# Side-chain changes in a nanobody against an Mrr-like domain

The target was the restriction system protein Mrr-like N-terminal domain-containing protein from Candidatus Muproteobacteria.

Target sequence, possibly one domain of the protein: MNERRFVKQYAKSLSGGPKKFVAILAYLAKGDTSKEVSLNEIEQLWNRTSSKALLGMKFNRFFPTTAKEHGWVNSRKRGLYSLDRSWKDIFSND

Starting nanobody, numbered sequentially along the chain: EVQLVESGGGLVQPGGSLRLSCAASGRTDDLVNMAWFRQAPGQEREFVAGINWMINLTLYADSVRGRFTNSRDNSKNTLYLQMNSLRAEDTAVYYCAAAENYDRKKQYSPSGYDYWGQGTLVTVSS

The predicted pose of the binder on its target:
């Protein structure tokens, strides 16, 4: 499945849930900063890929909040998220 | 198991344009990243442009930024490199490369890629 391969290759190695949240949003939005994605859809993908071999953690409701505080994502309406212009920064620095 | 075939190379004048194609065949569903590299005579292969297959994250070497555009078709089996404002220093054999595994630290290095095409020659000359 493409979503499991994405998580394994791009999200698993990210440090912390907030960055993993941004990566999943990027996957669902296909990198399009104008696309809004529902939190439910993000959480469903997270739950399908939360195993130790993949994300390795349960979804936490503070992950979206922390991602917003870093400027990586936006939410103009409750339950909808979009990528912010700095979202690609999650892939810098290991 | 994956085969990459480049085409579109040729002779072009400075300031001209060329569009390279890379057709991917075989077990392409496992690819996560693709890139263009180039090699001038006596030089090492150097990164030109890359694209993440899943999120369309595009990367460019500083020497080509603003002049070259990496893209793919709707079938996602063909990678294109649109080369504009070509210069003599762009003369090289251009290679398409693909990877089944992504390593951010190796994405600009040939060692980060598993499959390679045979190359297509681009000559920029007056």

All structures and outcomes were computed, with each change judged from a predicted interface rather than by measurement.

## Trial 1

Binding with D29Y and I55T was predicted to worsen relative to the starting design, the first incumbent. In the binder's CDR2, I55 had nestled among target residues F6, A26, Y27 and W87, whereas D29 in CDR1 only grazed target R5. The variant could not be placed reliably. A smaller, polar threonine probably suited that hydrophobic patch poorly, although the two changes were not separated.

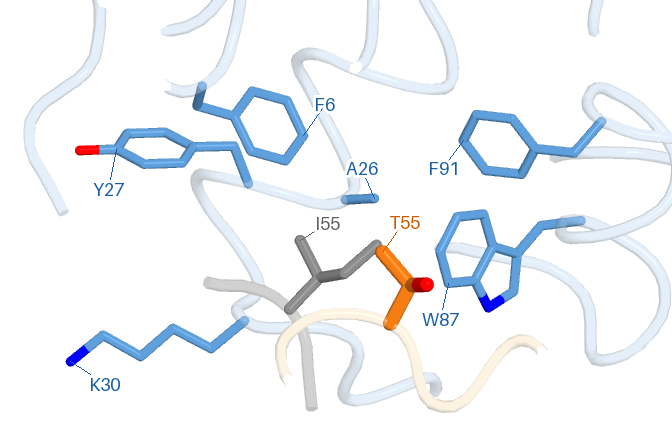
The I55T change beside target F6, A26, Y27 and W87, with the old side chain gray, the new one orange and target residues blue. Here and below, any dashes link polar atoms that lie close in one sampled model; the description keeps to bonds found in a majority of the models.

## Trial 2

This trial paired V32M with I55Y, and predicted affinity fell. Binder V32 in CDR1 had rested against target Q9 and made a backbone hydrogen bond to target Y10. Both replacements were larger, and either might have crowded its site, but no dependable binding geometry emerged to show this.

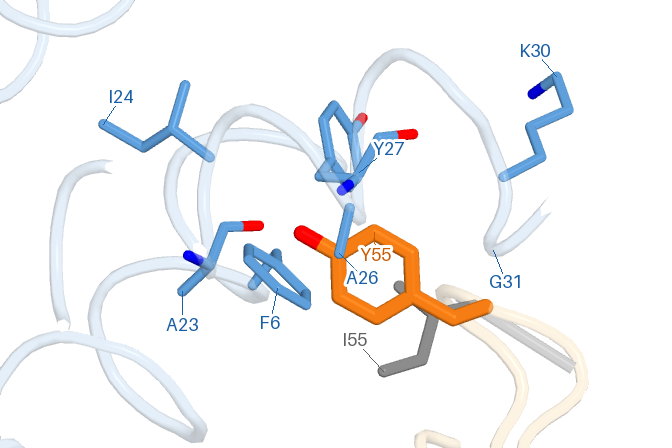
I55Y laid onto the earlier design's pose, near target F6, A26, Y27 and G31.

## Trial 3

Here V32T and N33D kept modelled binding about steady, and the incumbent stayed. In CDR1, T32 only brushed target Q9, while D33 turned a marginal contact with target Y10 into a hydrogen bond. Binder N101 lost its bond to Q9, but binder N56 and R104 gained bonds to target K88 and S13, respectively. The gains and losses appeared to cancel.

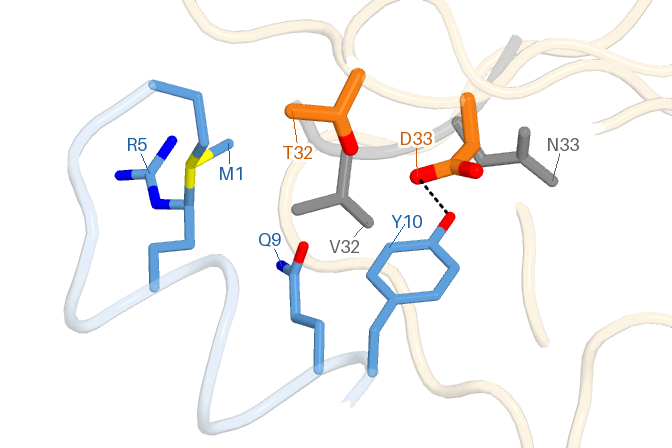
V32T and N33D with target R5, Q9 and Y10.

## Trial 4

Binding with A99G and R104P, both in CDR3, was expected to weaken. Binder A99 had no lasting contact with the target, but R104 had lain against target F91 and formed a salt bridge with target D94. The variant's pose was uncertain. Proline removed the arginine's reach and charge, and either change could have altered the loop's shape.

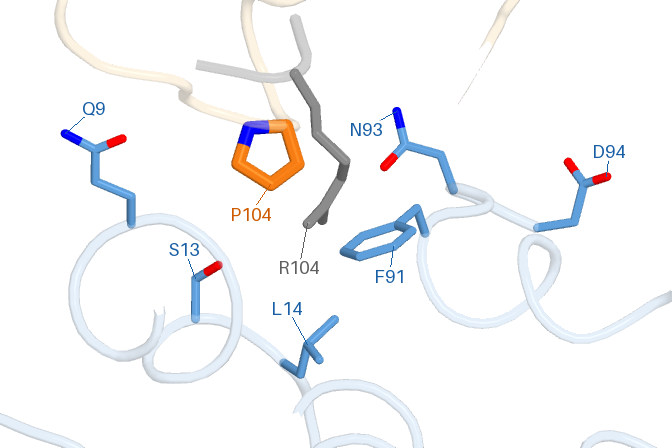
R104P with target S13, L14, F91 and D94.

## Trial 5

Next came D29Y with D30M. Predicted affinity was roughly maintained, and neither change was kept. Both CDR1 aspartates had been near target R5, with D29 touching it lightly and D30 bonding through the backbone. Such a bond need not depend on the side chain, but the variant had no trustworthy pose, so its apparent tolerance remained doubtful.

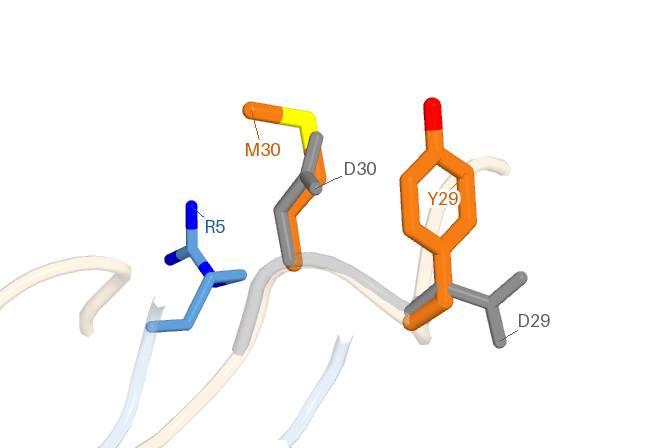
D30M and D29Y laid onto the earlier design's pose, beside target R5.

## Trial 6

Here D29S and I55T lowered predicted binding. Again the binder found no well-defined position. Threonine at 55 had now accompanied a decline with two different residues at the peripheral position 29. This pointed toward the loss of isoleucine's packing against target F6, A26, Y27 and W87, though I55T was never tested alone.

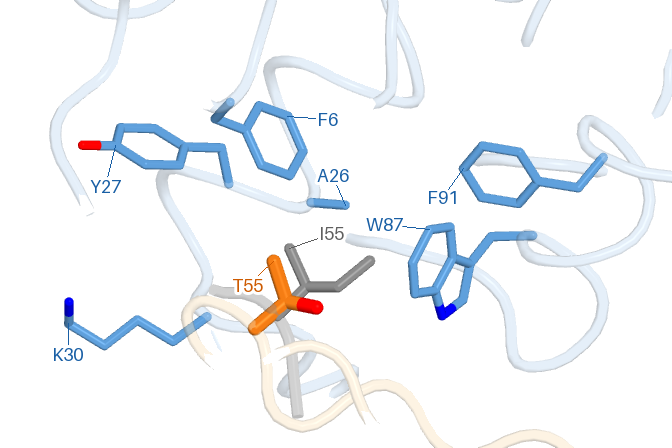
I55T among target F6, A26, Y27 and W87.

## Trial 7

Binding with N52A and W53I was predicted to improve greatly, and this variant became the incumbent. In CDR2, alanine gave up the hydrogen bond from binder N52 to target Y10 but still sat against that residue. W53 had made no sustained target contact, and I53 only skimmed Y10.

Nearby, binder I55 gained a backbone-to-backbone hydrogen bond with G31 in a target loop. The two smaller side chains may have let CDR2 settle into a better fit, but neither could be credited individually.

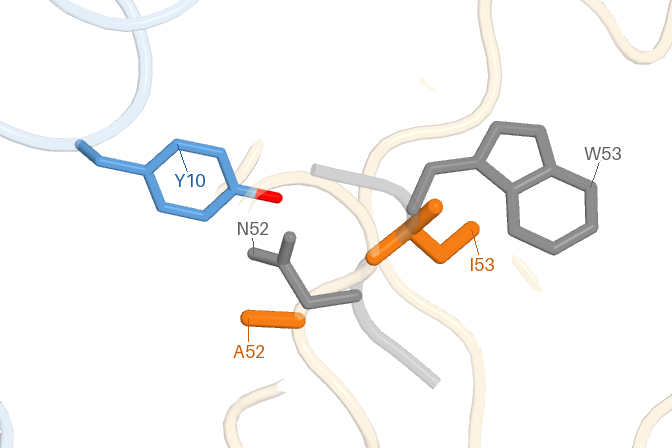
N52A and W53I next to target Y10.

## Trial 8

This trial combined N33D with Y102H, and computed affinity declined. In CDR3, binder Y102 had packed against target Y10 and F91. Histidine retained only the backbone bond to target Q9. Binder D33 again bonded to Y10, and R104 gained contacts with target Y10 and S13, but V32 lost its hold on Q9 and Y10, and M54 also left Y10.

Since N33D had been tolerated in another pairing, the smaller, more polar ring at 102 was the likelier cause.

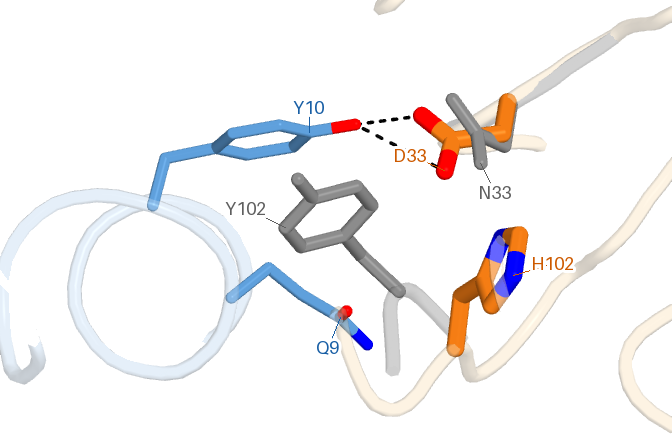
Y102H and N33D near target Q9 and Y10, with the old binder laid onto the new pose.

## Trial 9

Here K105R raised predicted binding and was carried into the new incumbent. The CDR3 lysine had made only glancing contact with target N93, and arginine found no steady partner. However, the neighboring binder R104 gained a hydrogen bond to target S13. The benefit therefore seemed indirect, perhaps arising from a loop adjustment that preserved the positive charge.

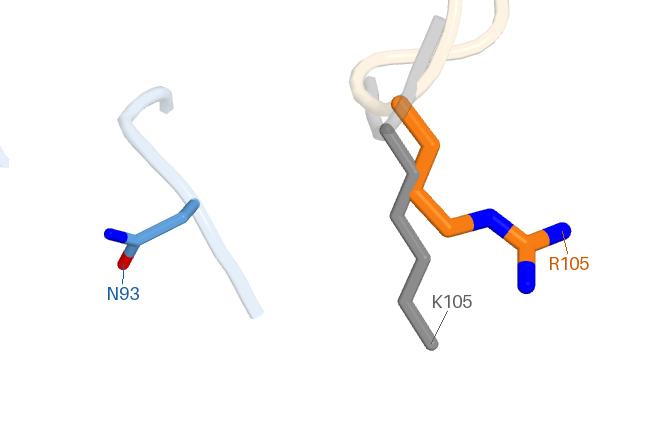
K105R beside target N93.

## Trial 10

Binding with N33A and N101K was modelled as weaker. Alanine removed binder N33's faint contact with target Y10. In CDR3, N101 had hydrogen-bonded to target Q9, which lysine scarcely reached. Binder M54 gained a backbone bond to Y10, while R104 lost its bond to target S13. A short amide may have suited Q9 better than a long, charged chain, although trial 3 had lost the same Q9 bond without a net penalty.

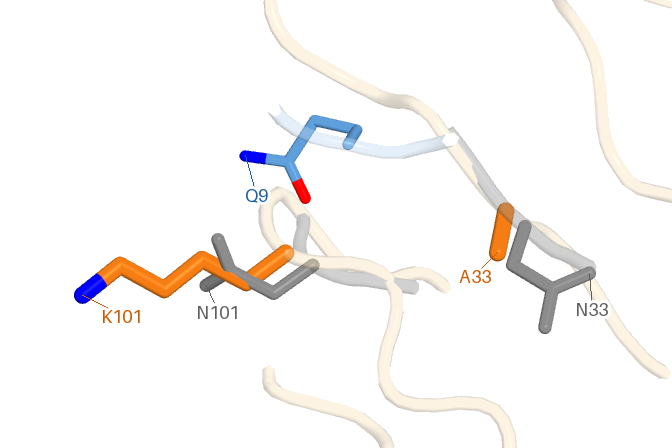
N101K and N33A with target Q9.

## Trial 11

The changes were V32A and R104H, and predicted affinity dropped sharply. Binder A32 kept valine's contacts and added packing against target Y10. H104 still met target F91 but no longer bonded to target S13. Several backbone bonds formed to target Q9 and Y10, while the binder lost links from D30, I55 and T58 to target R5, Y27 and K88, respectively. Histidine's shorter reach was a plausible cause, though the contacts shifted too widely for certainty.

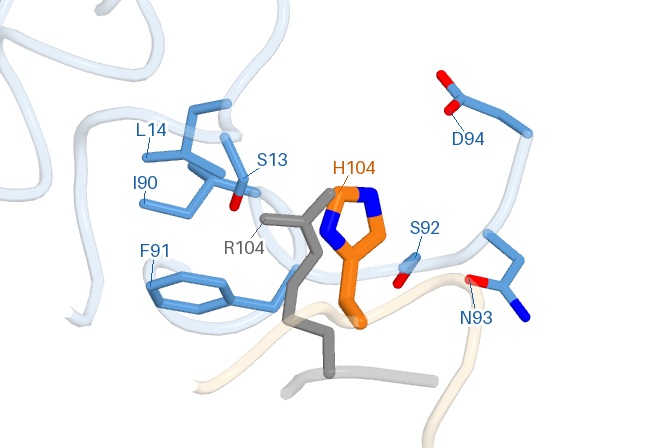
R104H with target S13, L14, F91 and D94.

## Trial 12

Here L57D and R104F greatly lowered expected binding. In CDR2, binder L57 had leaned on W87, K88 and F91 of a target helix, while R104 had bridged target S13 and F91. No convincing pose remained. Aspartate put a charge where leucine had covered nonpolar surface, and phenylalanine lacked arginine's hydrogen-bond donors, so either could have contributed.

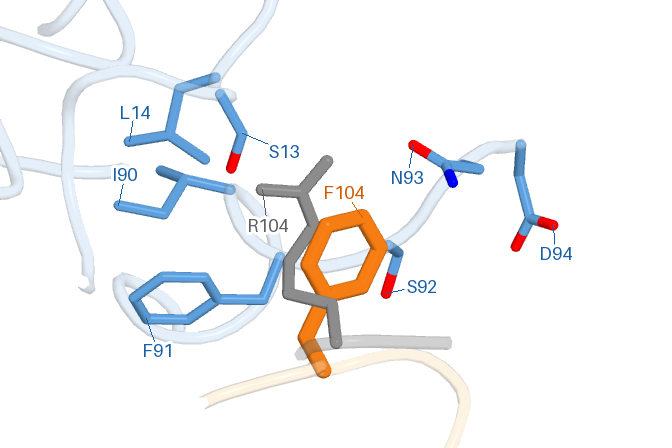
R104F near target S13, L14, F91 and D94.

## Trial 13

Binding with T58I and D103S was predicted to improve, and both entered the incumbent. In CDR2, isoleucine retained the backbone bond to target K88 and gave up threonine's additional hydrogen bond to it. Neither aspartate nor serine at 103 in CDR3 touched the target consistently. These contacts did not explain the gain, although they suggested that the threonine hydroxyl was dispensable.

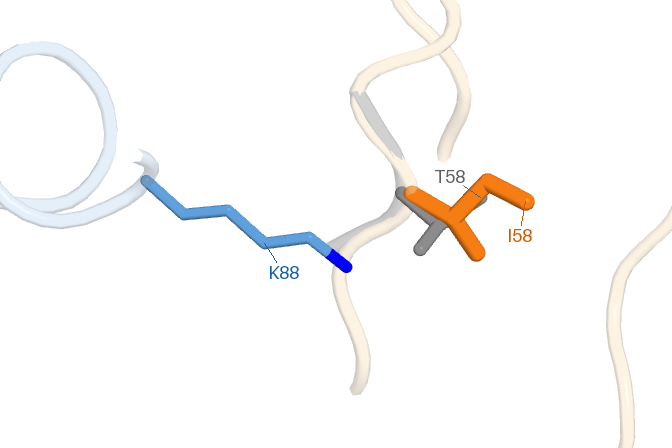
T58I beside target K88.

## Trial 14

This trial joined L57Y to R104G, and predicted affinity fell steeply. Binder Y57 kept leucine's contacts with target K88 and F91 but lost W87. Glycine abandoned all of R104's contacts with target S13, L14 and F91. Binder N33 gained a bond to target Y10, but I55 lost its packing there, and the CDR2 backbone bonds to target G31 and K88 disappeared. Both loops seemed to have lost support.

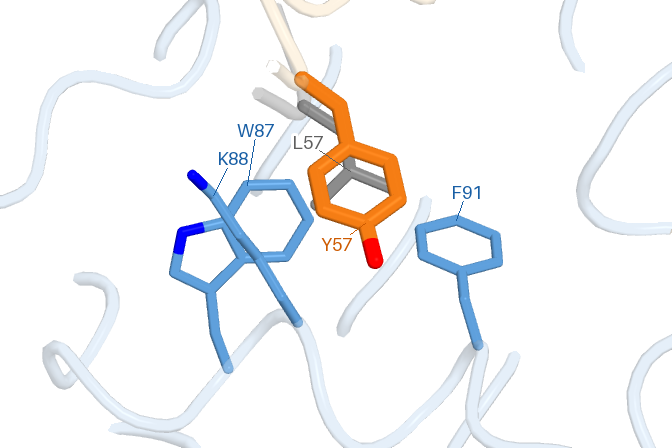
L57Y against target W87, K88 and F91.

## Trial 15

Here N56Y alone lowered modelled binding markedly. The CDR2 asparagine had hydrogen-bonded to the backbone of target K30, whereas tyrosine merely lay against that residue. The backbone bonds from binder I55 to target G31 and from I58 to target K88 were lost, as was the packing of binder Y102 on target F91. The compact amide apparently held CDR2 in a position that the bulky ring could not maintain.

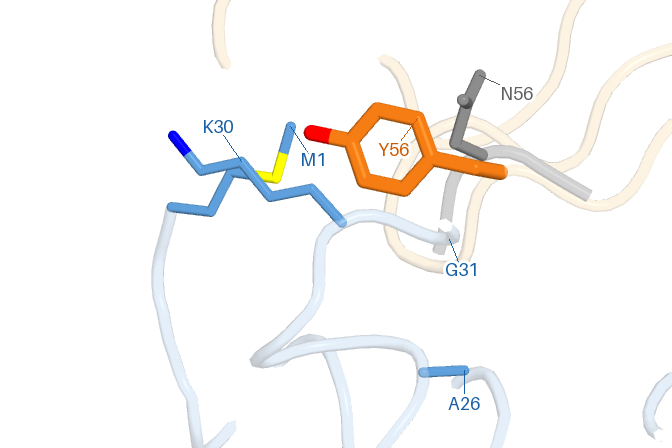
N56Y near target A26, K30 and G31.

## Trial 16

Binding with D30E and I53E was predicted to worsen greatly. Local contacts hardly changed: binder E30 kept the backbone bond to target R5, D29 gained one, and E53 grazed target Y10 as isoleucine had. Yet binder I55 lost its backbone bond to target G31. A new charge at 53 might have disturbed CDR2, but its effect was not isolated.

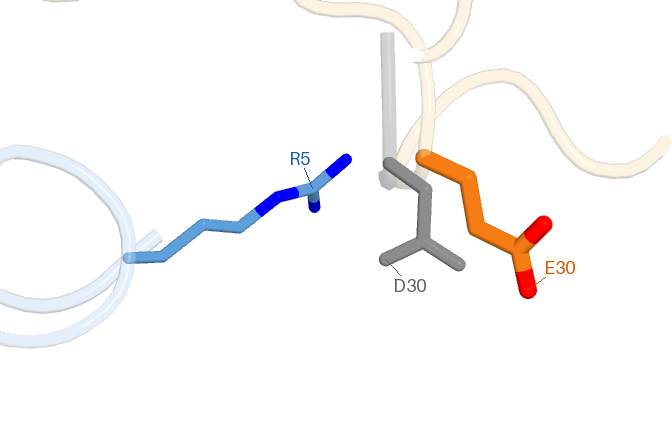
D30E beside target R5.

## Trial 17

D30E was then paired with R105I, and computed affinity decreased. This time binder E30 retained only a light contact with target R5, and isoleucine lost R105's slight contact with target D94. The bonds from binder I55 to target G31 and from binder Q107 to the backbone of target F91 also vanished. Both D30E variants had lost the G31 bond, so the lengthened acid remained a suspect alongside the lost charge at 105.

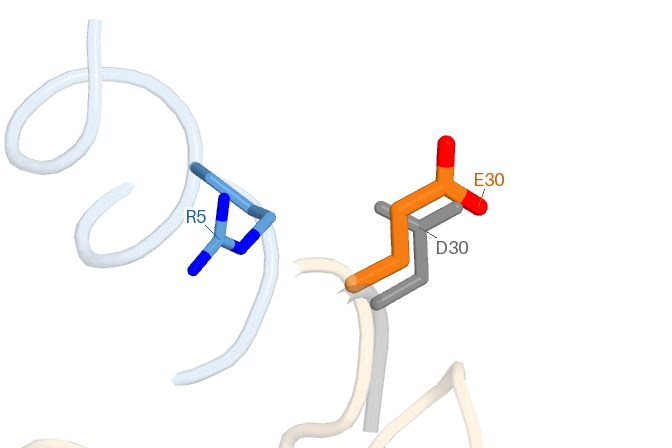
The D30E change with target R5.

## Trial 18

Here R104F alone greatly lowered predicted binding. Phenylalanine still packed against target F91 but lost arginine's hydrogen bond to target S13 and its contact with L14. Binder Q107 also lost its bond to the F91 backbone. Arginine's combination of a long nonpolar stem and a hydrogen-bonding tip appeared to matter, consistent with the declines in the proline, histidine and glycine variants.

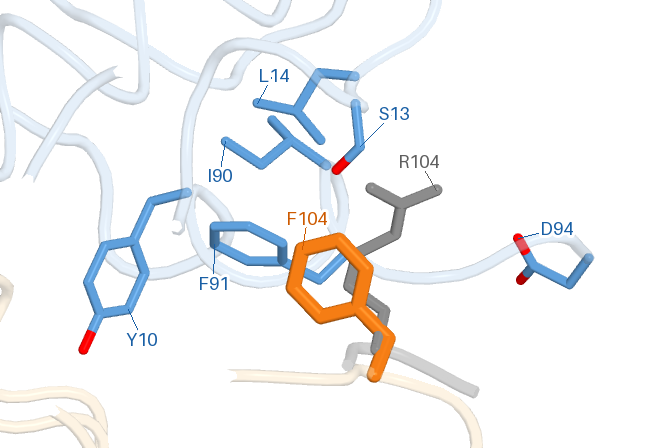
R104F with target Y10, S13, L14 and F91.

## What the predictions favor

The best design came from trial 13 and carried N52A, W53I, T58I, D103S and K105R. It had a confidently modelled interface and was predicted to bind far better than the start.

Final sequence: EVQLVESGGGLVQPGGSLRLSCAASGRTDDLVNMAWFRQAPGQEREFVAGIAIMINLILYADSVRGRFTNSRDNSKNTLYLQMNSLRAEDTAVYYCAAAENYSRRKQYSPSGYDYWGQGTLVTVSS

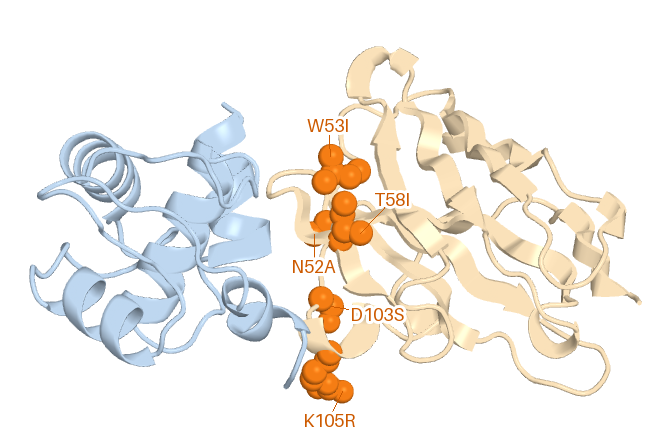
The whole final complex, with the target pale blue, the binder pale orange and side chains that differ from the start as orange spheres.

The predictions favored a closely fitted, largely aliphatic CDR2. Binder M54 covered target N2, F6 and Y10; I55 lay among target F6, Y10, A26, Y27 and F91; and L57 met target W87, K88 and F91. Alanine at 52 and isoleucine at 53 were favored as a pair. A small amide at 56 bonded to the backbone of target K30, alongside backbone bonds from binder 55 and 58 to target G31 and K88.

In CDR3, the clearest preference was for arginine at 104, spanning target S13, L14 and F91. Arginine also outperformed lysine at 105. Paired changes gave weaker support for tyrosine at 102, against target Y10 and F91, and asparagine at 101, facing target Q9. In CDR1, binder D30 and V32 supplied backbone bonds to target R5 and Y10.

The predictions most firmly disfavored phenylalanine at binder position 104 and tyrosine at 56. Less certainly, they argued against other replacements of R104, polar or bulky residues at 55 and 57, and glutamate at 30 or 53.